# Reading a nanobody interface on a DUF1653 protein

The nanobody covers a patch of strands and loops on its target, a DUF1653 domain-containing protein, where aromatic side chains lie among charged ones. Every structure and outcome here is a prediction, with no affinity measurement behind it.

Target sequence: MTVQPGLYRHYKGAEYRVLGVVRHSESEEELVLYQALYGDFGLWVRPLAMFAESVEVDGRRMPRFALIRVETPAFPAI

Starting nanobody: QWQLVESGGGLVQAGGSLRLSCTASGFTFSTYFMGWYRQTAGNEREWVALISEGGGAFYADSVKGRFTISRDNAKNTVYLQMNSLKPEDTAVYYCTADKEPARDTKDYAYWGQGTPVTVSS

Predicted complex (target, then binder):
């Protein structure tokens, strides 16, 4: 399972920019690093599997974060 | 007790305009993301627009450039200005409220009752 850097839409409509995938220093868990495109443009991390999973909304399965377009990575991929 | 009350729906000819309103009570409106969904008969709800607590707006591709979401925190009201309406915009429109999608692992917190919009050809 891979997560491309770029522009994504959360299933609730807000947009985020994925900057890349990072690794938790203690657990080695892969985390998606992403930036909210609203408010103060906060930076967030989320487990890669949870970022990439599908959710069920009104009986319809859809991606939690849908890729809008791939963008140049902010840093080298891991 | 929270409440979301939609208004402004109705019948309009293709190419026309409508403005939907949704007035909120029972929660701190200014800290919530407000949104609109729509549902046609026999189909699932479709996301239309979202506005952040700070005013950043996002739109579904099917309405971008035609619809504008806005909010008035003093009136606890979110609006959807719908221009250049098409028959495929016919649906029941629902107002929604939620806290923070970036950390969200749950569905939307609050849903309104809906206001019907019919666009005739």

Residues are numbered sequentially along each chain, not by an antibody scheme. Each round mutates the running best, initially this starting design, and only an improvement is carried forward.

## 1. F33L

What does F33L do in the binder's CDR1 loop? The variant is inferior by the score. Leucine still rests against target Tyr38, as phenylalanine does, but binder Phe58 and Ala102 lose contacts. The ring may help seat the wider interface.

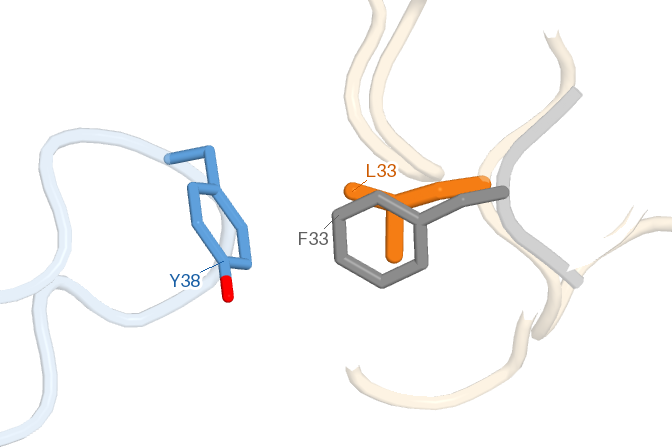
F33L beside target Tyr38, with the old side chain gray, the new one orange and target residues blue. Each close-up shows one of several predicted models, with close polar atoms joined by dashes; the discussion ignores those that don't recur across predictions.

## 2. F33Y

And F33Y, at the same position? Predicted binding is far weaker. The complex cannot be modelled confidently. Tyrosine adds only a hydroxyl, so the space beside target Tyr38 may not accommodate a polar tip.

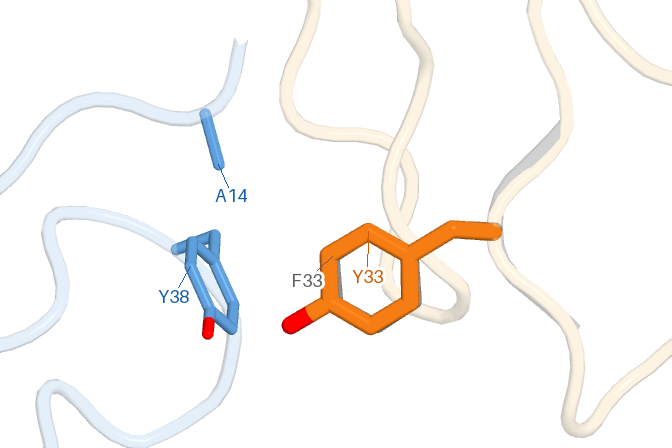
F33Y laid onto the earlier pose, with target Ala14 and Tyr38.

## 3. E53L, D98L, Y108H

How does E53L in CDR2 fare with D98L and Y108H in CDR3? The combination is inferior by the score, with no reliable placement. Binder Glu53 has no steady contact to lose, but Asp98 and Tyr108 both lie against target Lys12. Removing Asp98's salt bridge is a plausible cost, though no mutation is isolated.

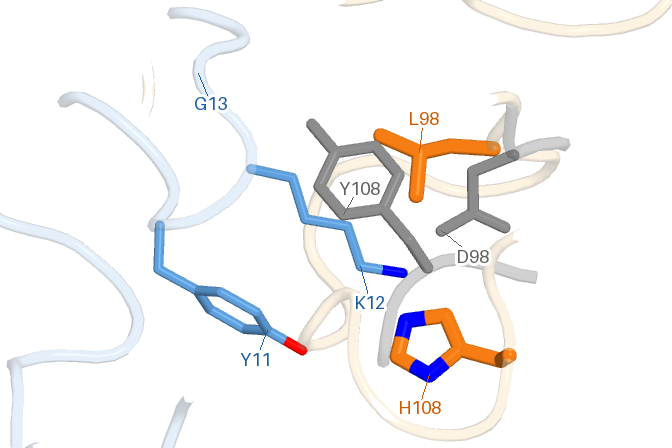
D98L and Y108H laid onto the earlier pose, around target Lys12.

## 4. E100G, P101M, T105R

What follows from E100G, P101M and T105R in CDR3? Predicted binding is about unchanged. Gly100 gives up glutamate's hydrogen bond and packing with target Tyr38, Met101 trades target His10 for Lys12, and Arg105 finds no steady partner. Gains and losses may cancel.

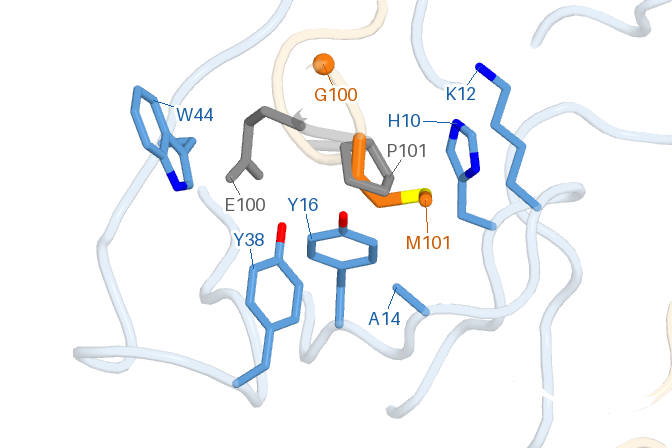
P101M and E100G, with target His10, Lys12, Ala14 and Tyr38.

## 5. E100I

What about E100I alone? It is predicted to bind more weakly, and its placement is uncertain. Isoleucine cannot supply the side-chain hydrogen bond to target Tyr38. Neither can glycine, which is tolerated in combination, so branched, nonpolar bulk may also matter.

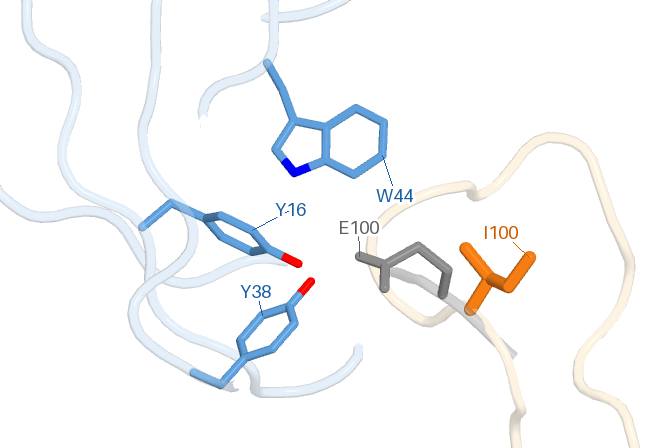
E100I near target Tyr16, Tyr38 and Trp44.

## 6. E100D

How does E100D compare? It is superior by the score and becomes the running best. Aspartate keeps the hydrogen bond and packing with target Tyr38. Binder Pro101 gains a backbone hydrogen bond to target Arg46, while binder Asp104 loses its bond to target Tyr11. The shorter acid may let the loop settle more favorably.

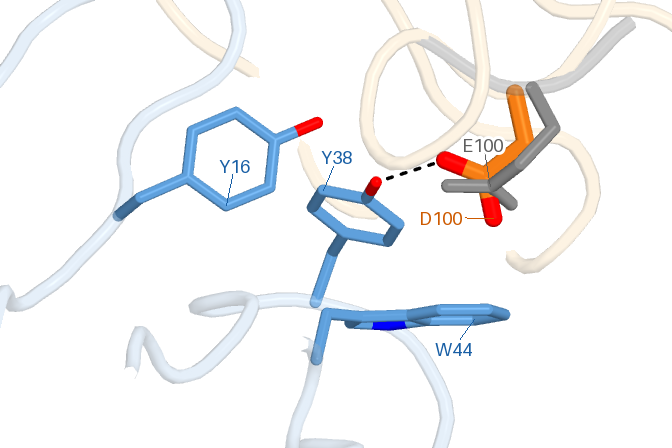
E100D near target Tyr16, Tyr38 and Trp44.

## 7. D98W

What happens with D98W in CDR3? Predicted binding weakens. Tryptophan lies against target Tyr11 and Lys12 but forfeits aspartate's salt bridge to that lysine. The added packing apparently cannot replace the charge pairing.

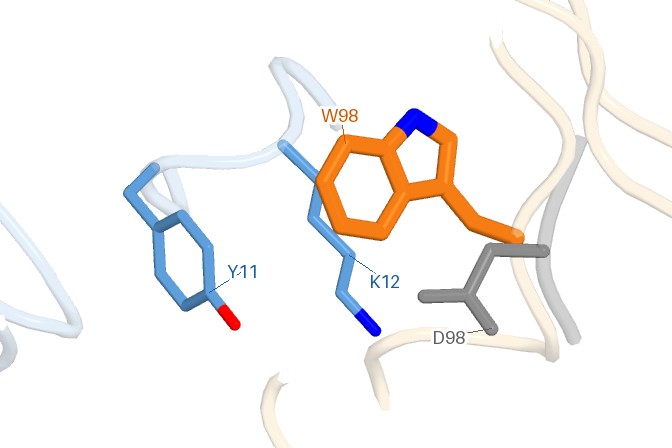
D98W beside target Tyr11 and Lys12.

## 8. D104W, T105Y, K106V

Where do D104W, T105Y and K106V, all in CDR3, leave the design? It is about level by the score. Tyr105 keeps threonine's contact with target Met50, reaches target Arg64 and hydrogen-bonds to target Glu53. However, Trp104 loses aspartate's salt bridge to target Lys12, and Val106 makes no steady contact, perhaps offsetting those gains.

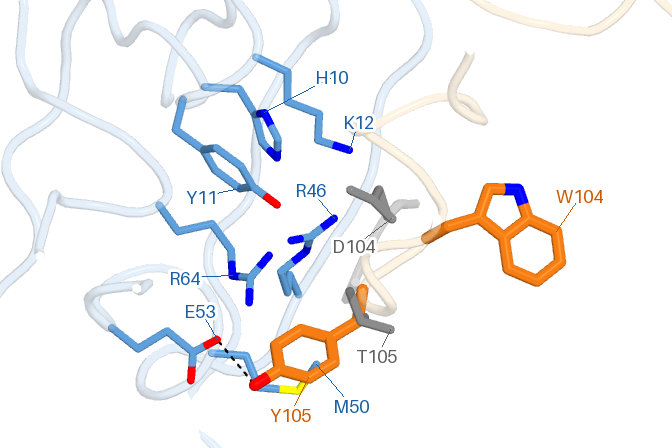
T105Y and D104W, with target Lys12, Arg46, Met50, Glu53 and Arg64.

## 9. Y108R

What does Y108R do, farther along CDR3? The variant is far inferior by the score and cannot be placed reliably. In the running best, Tyr108 only grazes target Lys12, so lost packing explains little. Arginine may instead be repelled by the lysine's positive charge.

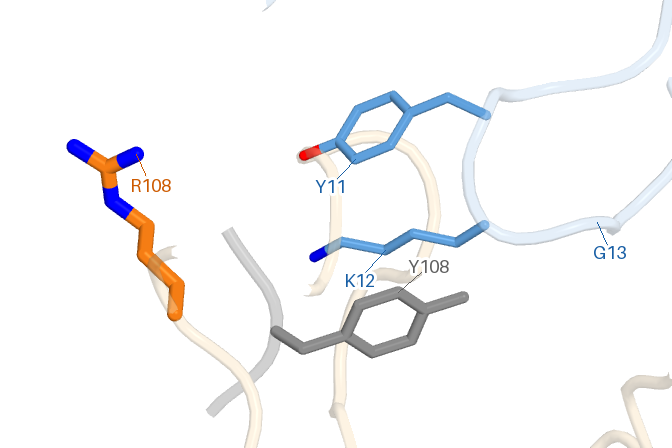
Y108R laid onto the earlier pose, with target Tyr11, Lys12 and Gly13.

## 10. D107S

And D107S, next door? Predicted binding stays much the same. Aspartate only brushes target Tyr11, Lys12 and Glu56, and serine still brushes Lys12, so there seems to be little to lose in this design.

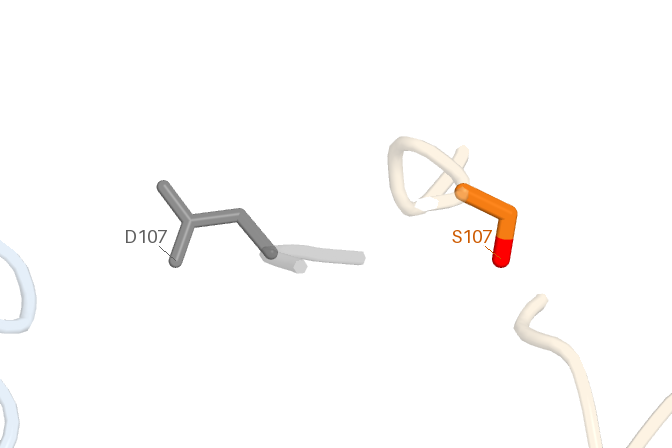
D107S, with the old binder laid onto the new pose and no target residue close enough to draw.

## 11. L50D

How does L50D fare in CDR2? It is predicted to bind far more weakly, with no dependable model of the complex. Leucine covers target Gly13 and Ala14. Aspartate would probably have to shed water against these small, uncharged residues for little in return.

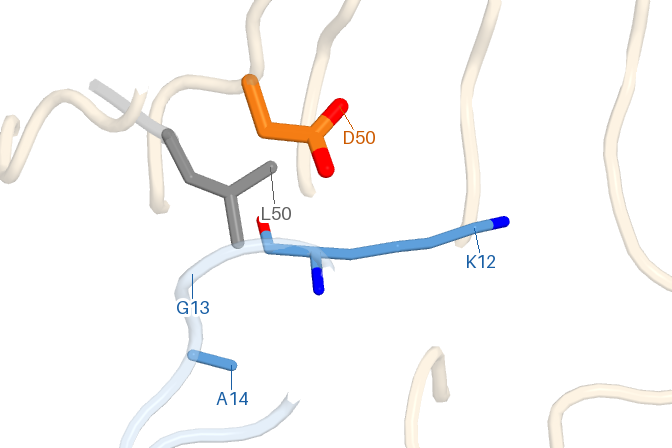
L50D beside target Lys12, Gly13 and Ala14.

## 12. D104Y

Back in CDR3, what comes of D104Y? It is predicted to bind more tightly and is carried forward. Tyrosine surrenders the salt bridge to target Lys12 and only skims target Arg46. But binder Asp107 now pairs with that lysine, and binder Thr105 gains a backbone hydrogen bond to target Arg64, suggesting an indirect benefit through loop rearrangement.

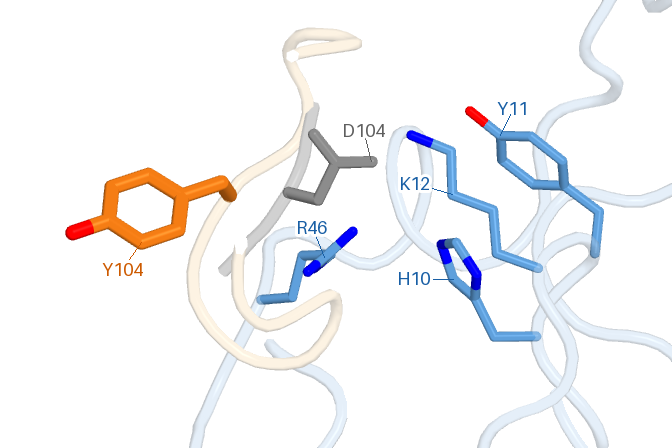
D104Y with target His10, Tyr11, Lys12 and Arg46.

## 13. A102Y

What about A102Y, in the middle of CDR3? It is far inferior by the score, and no trustworthy placement emerges. Alanine nestles against target Tyr16 and Trp44 while its backbone hydrogen-bonds to target Tyr16, Tyr34 and Arg46. A large ring probably cannot fit without displacing that backbone.

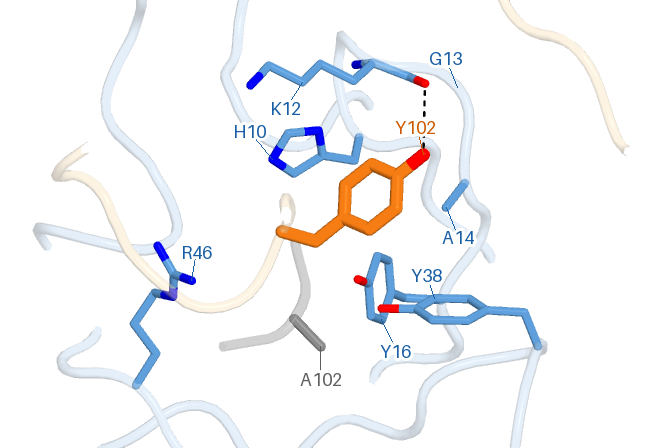
A102Y among target His10, Tyr16, Tyr38 and Arg46.

## 14. F33Y

How does F33Y behave now that CDR3 has changed? Predicted binding is again far weaker. Phenylalanine's packing against target Tyr38 gives way to an uncertain complex, suggesting that the hydroxyl is unwelcome in either background.

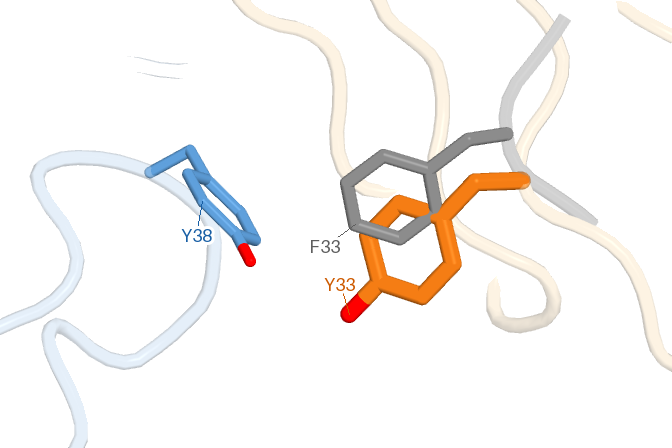
F33Y beside target Tyr38.

## 15. D107Y

What does D107Y bring to CDR3? The variant is far inferior by the score, with no convincing placement. Asp107 now forms a salt bridge with target Lys12, which tyrosine cannot. The tolerated serine of round 10 predates that bridge, so lost charge, added bulk or both could be responsible.

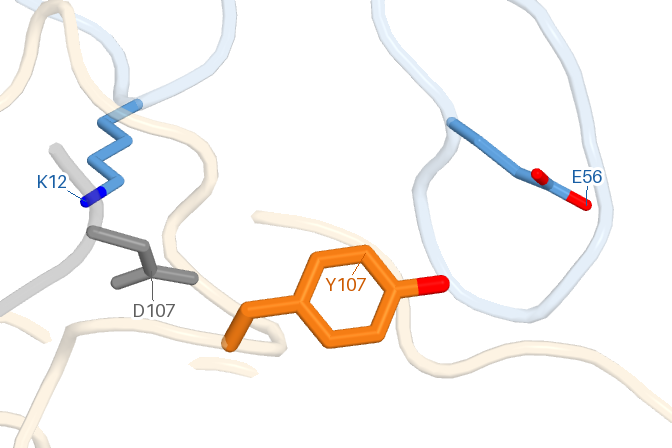
D107Y laid onto the earlier pose, with target Lys12 and Glu56.

## 16. E53G, G54D, P101T

What happens when E53G and G54D in CDR2 accompany P101T in CDR3? The design is superior by the score and becomes the running best. Binder position 53 still has no steady contact, but Asp54 gains a hydrogen bond to the backbone of target Gly39. Thr101 keeps proline's contacts with target His10 and Arg46, adding packing against Lys12 and a hydrogen bond to Tyr16. These gains may outweigh binder Arg45's lost backbone bond to target Asp58, though no single mutation can be credited.

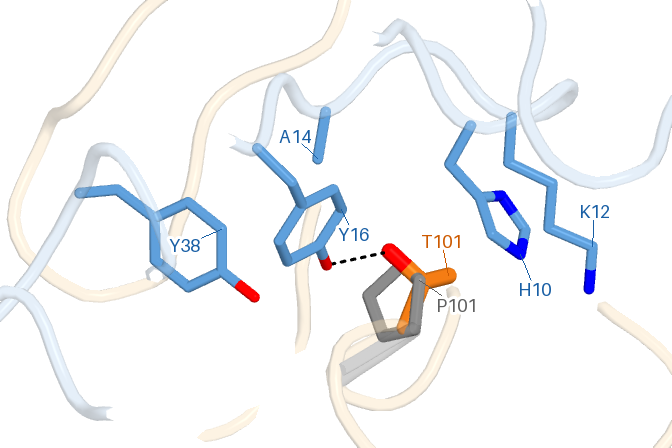
P101T with target His10, Lys12 and Tyr16.

## 17. D54G, T101P, Y104S

And D54G, T101P and Y104S together? Predicted binding is far weaker. The reversions remove the hydrogen bonds to target Gly39 and Tyr16. Tyr104, which by now lies against target Met50 and Arg64, becomes a serine with a backbone hydrogen bond to target Arg46. New contacts from binder Arg45 and Asp107 apparently do not compensate, and the mutations' effects cannot be separated.

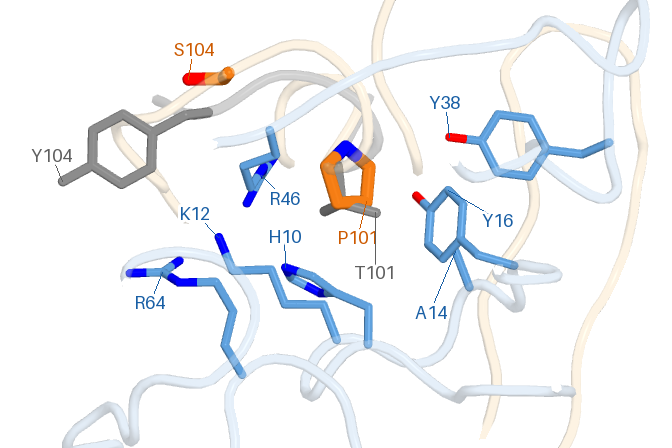
T101P and Y104S, with target His10, Tyr16, Arg46 and Arg64.

## What this target wants

The overall best comes from round 16 and carries E53G, G54D, E100D, P101T and D104Y. It is far superior to the start by the score, and its interface is modelled with moderate confidence.

Final sequence: QWQLVESGGGLVQAGGSLRLSCTASGFTFSTYFMGWYRQTAGNEREWVALISGDGGAFYADSVKGRFTISRDNAKNTVYLQMNSLKPEDTAVYYCTADKDTARYTKDYAYWGQGTPVTVSS

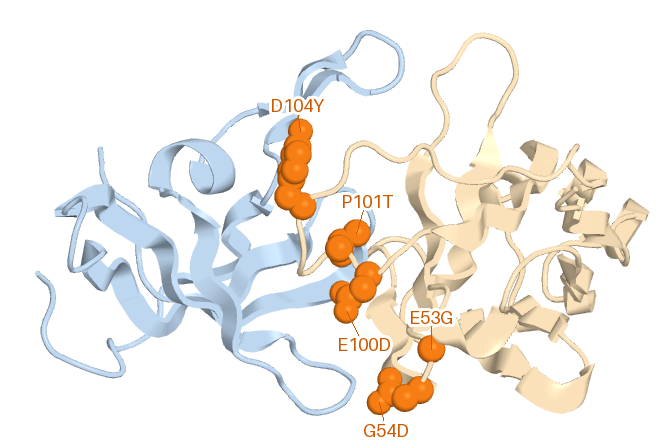
The final complex, with the target pale blue, the binder pale orange and side chains that differ from the start as orange spheres.

Around target Tyr38, the predictions favor phenylalanine at binder position 33 and a short acid at 100. Target Gly13 and Ala14 suit nonpolar cover from binder Leu50, alongside the untested Trp47 and Phe58. Target Lys12 favors an acidic partner, which binder Asp98 supplies in the final model.

In the middle of CDR3, the predictions favor a small Ala102 with its backbone hydrogen bonds intact, and Tyr104, which ends up against target Met50 and Arg64. The binder's hydrogen-bonding Asp54 and Thr101 are favored as a set with Gly53.

The predictions argue against leucine or tyrosine at binder position 33, an acid at 50, hydrophobic replacements at 98, isoleucine at 100, tyrosine at 102 or 107, and arginine at 108.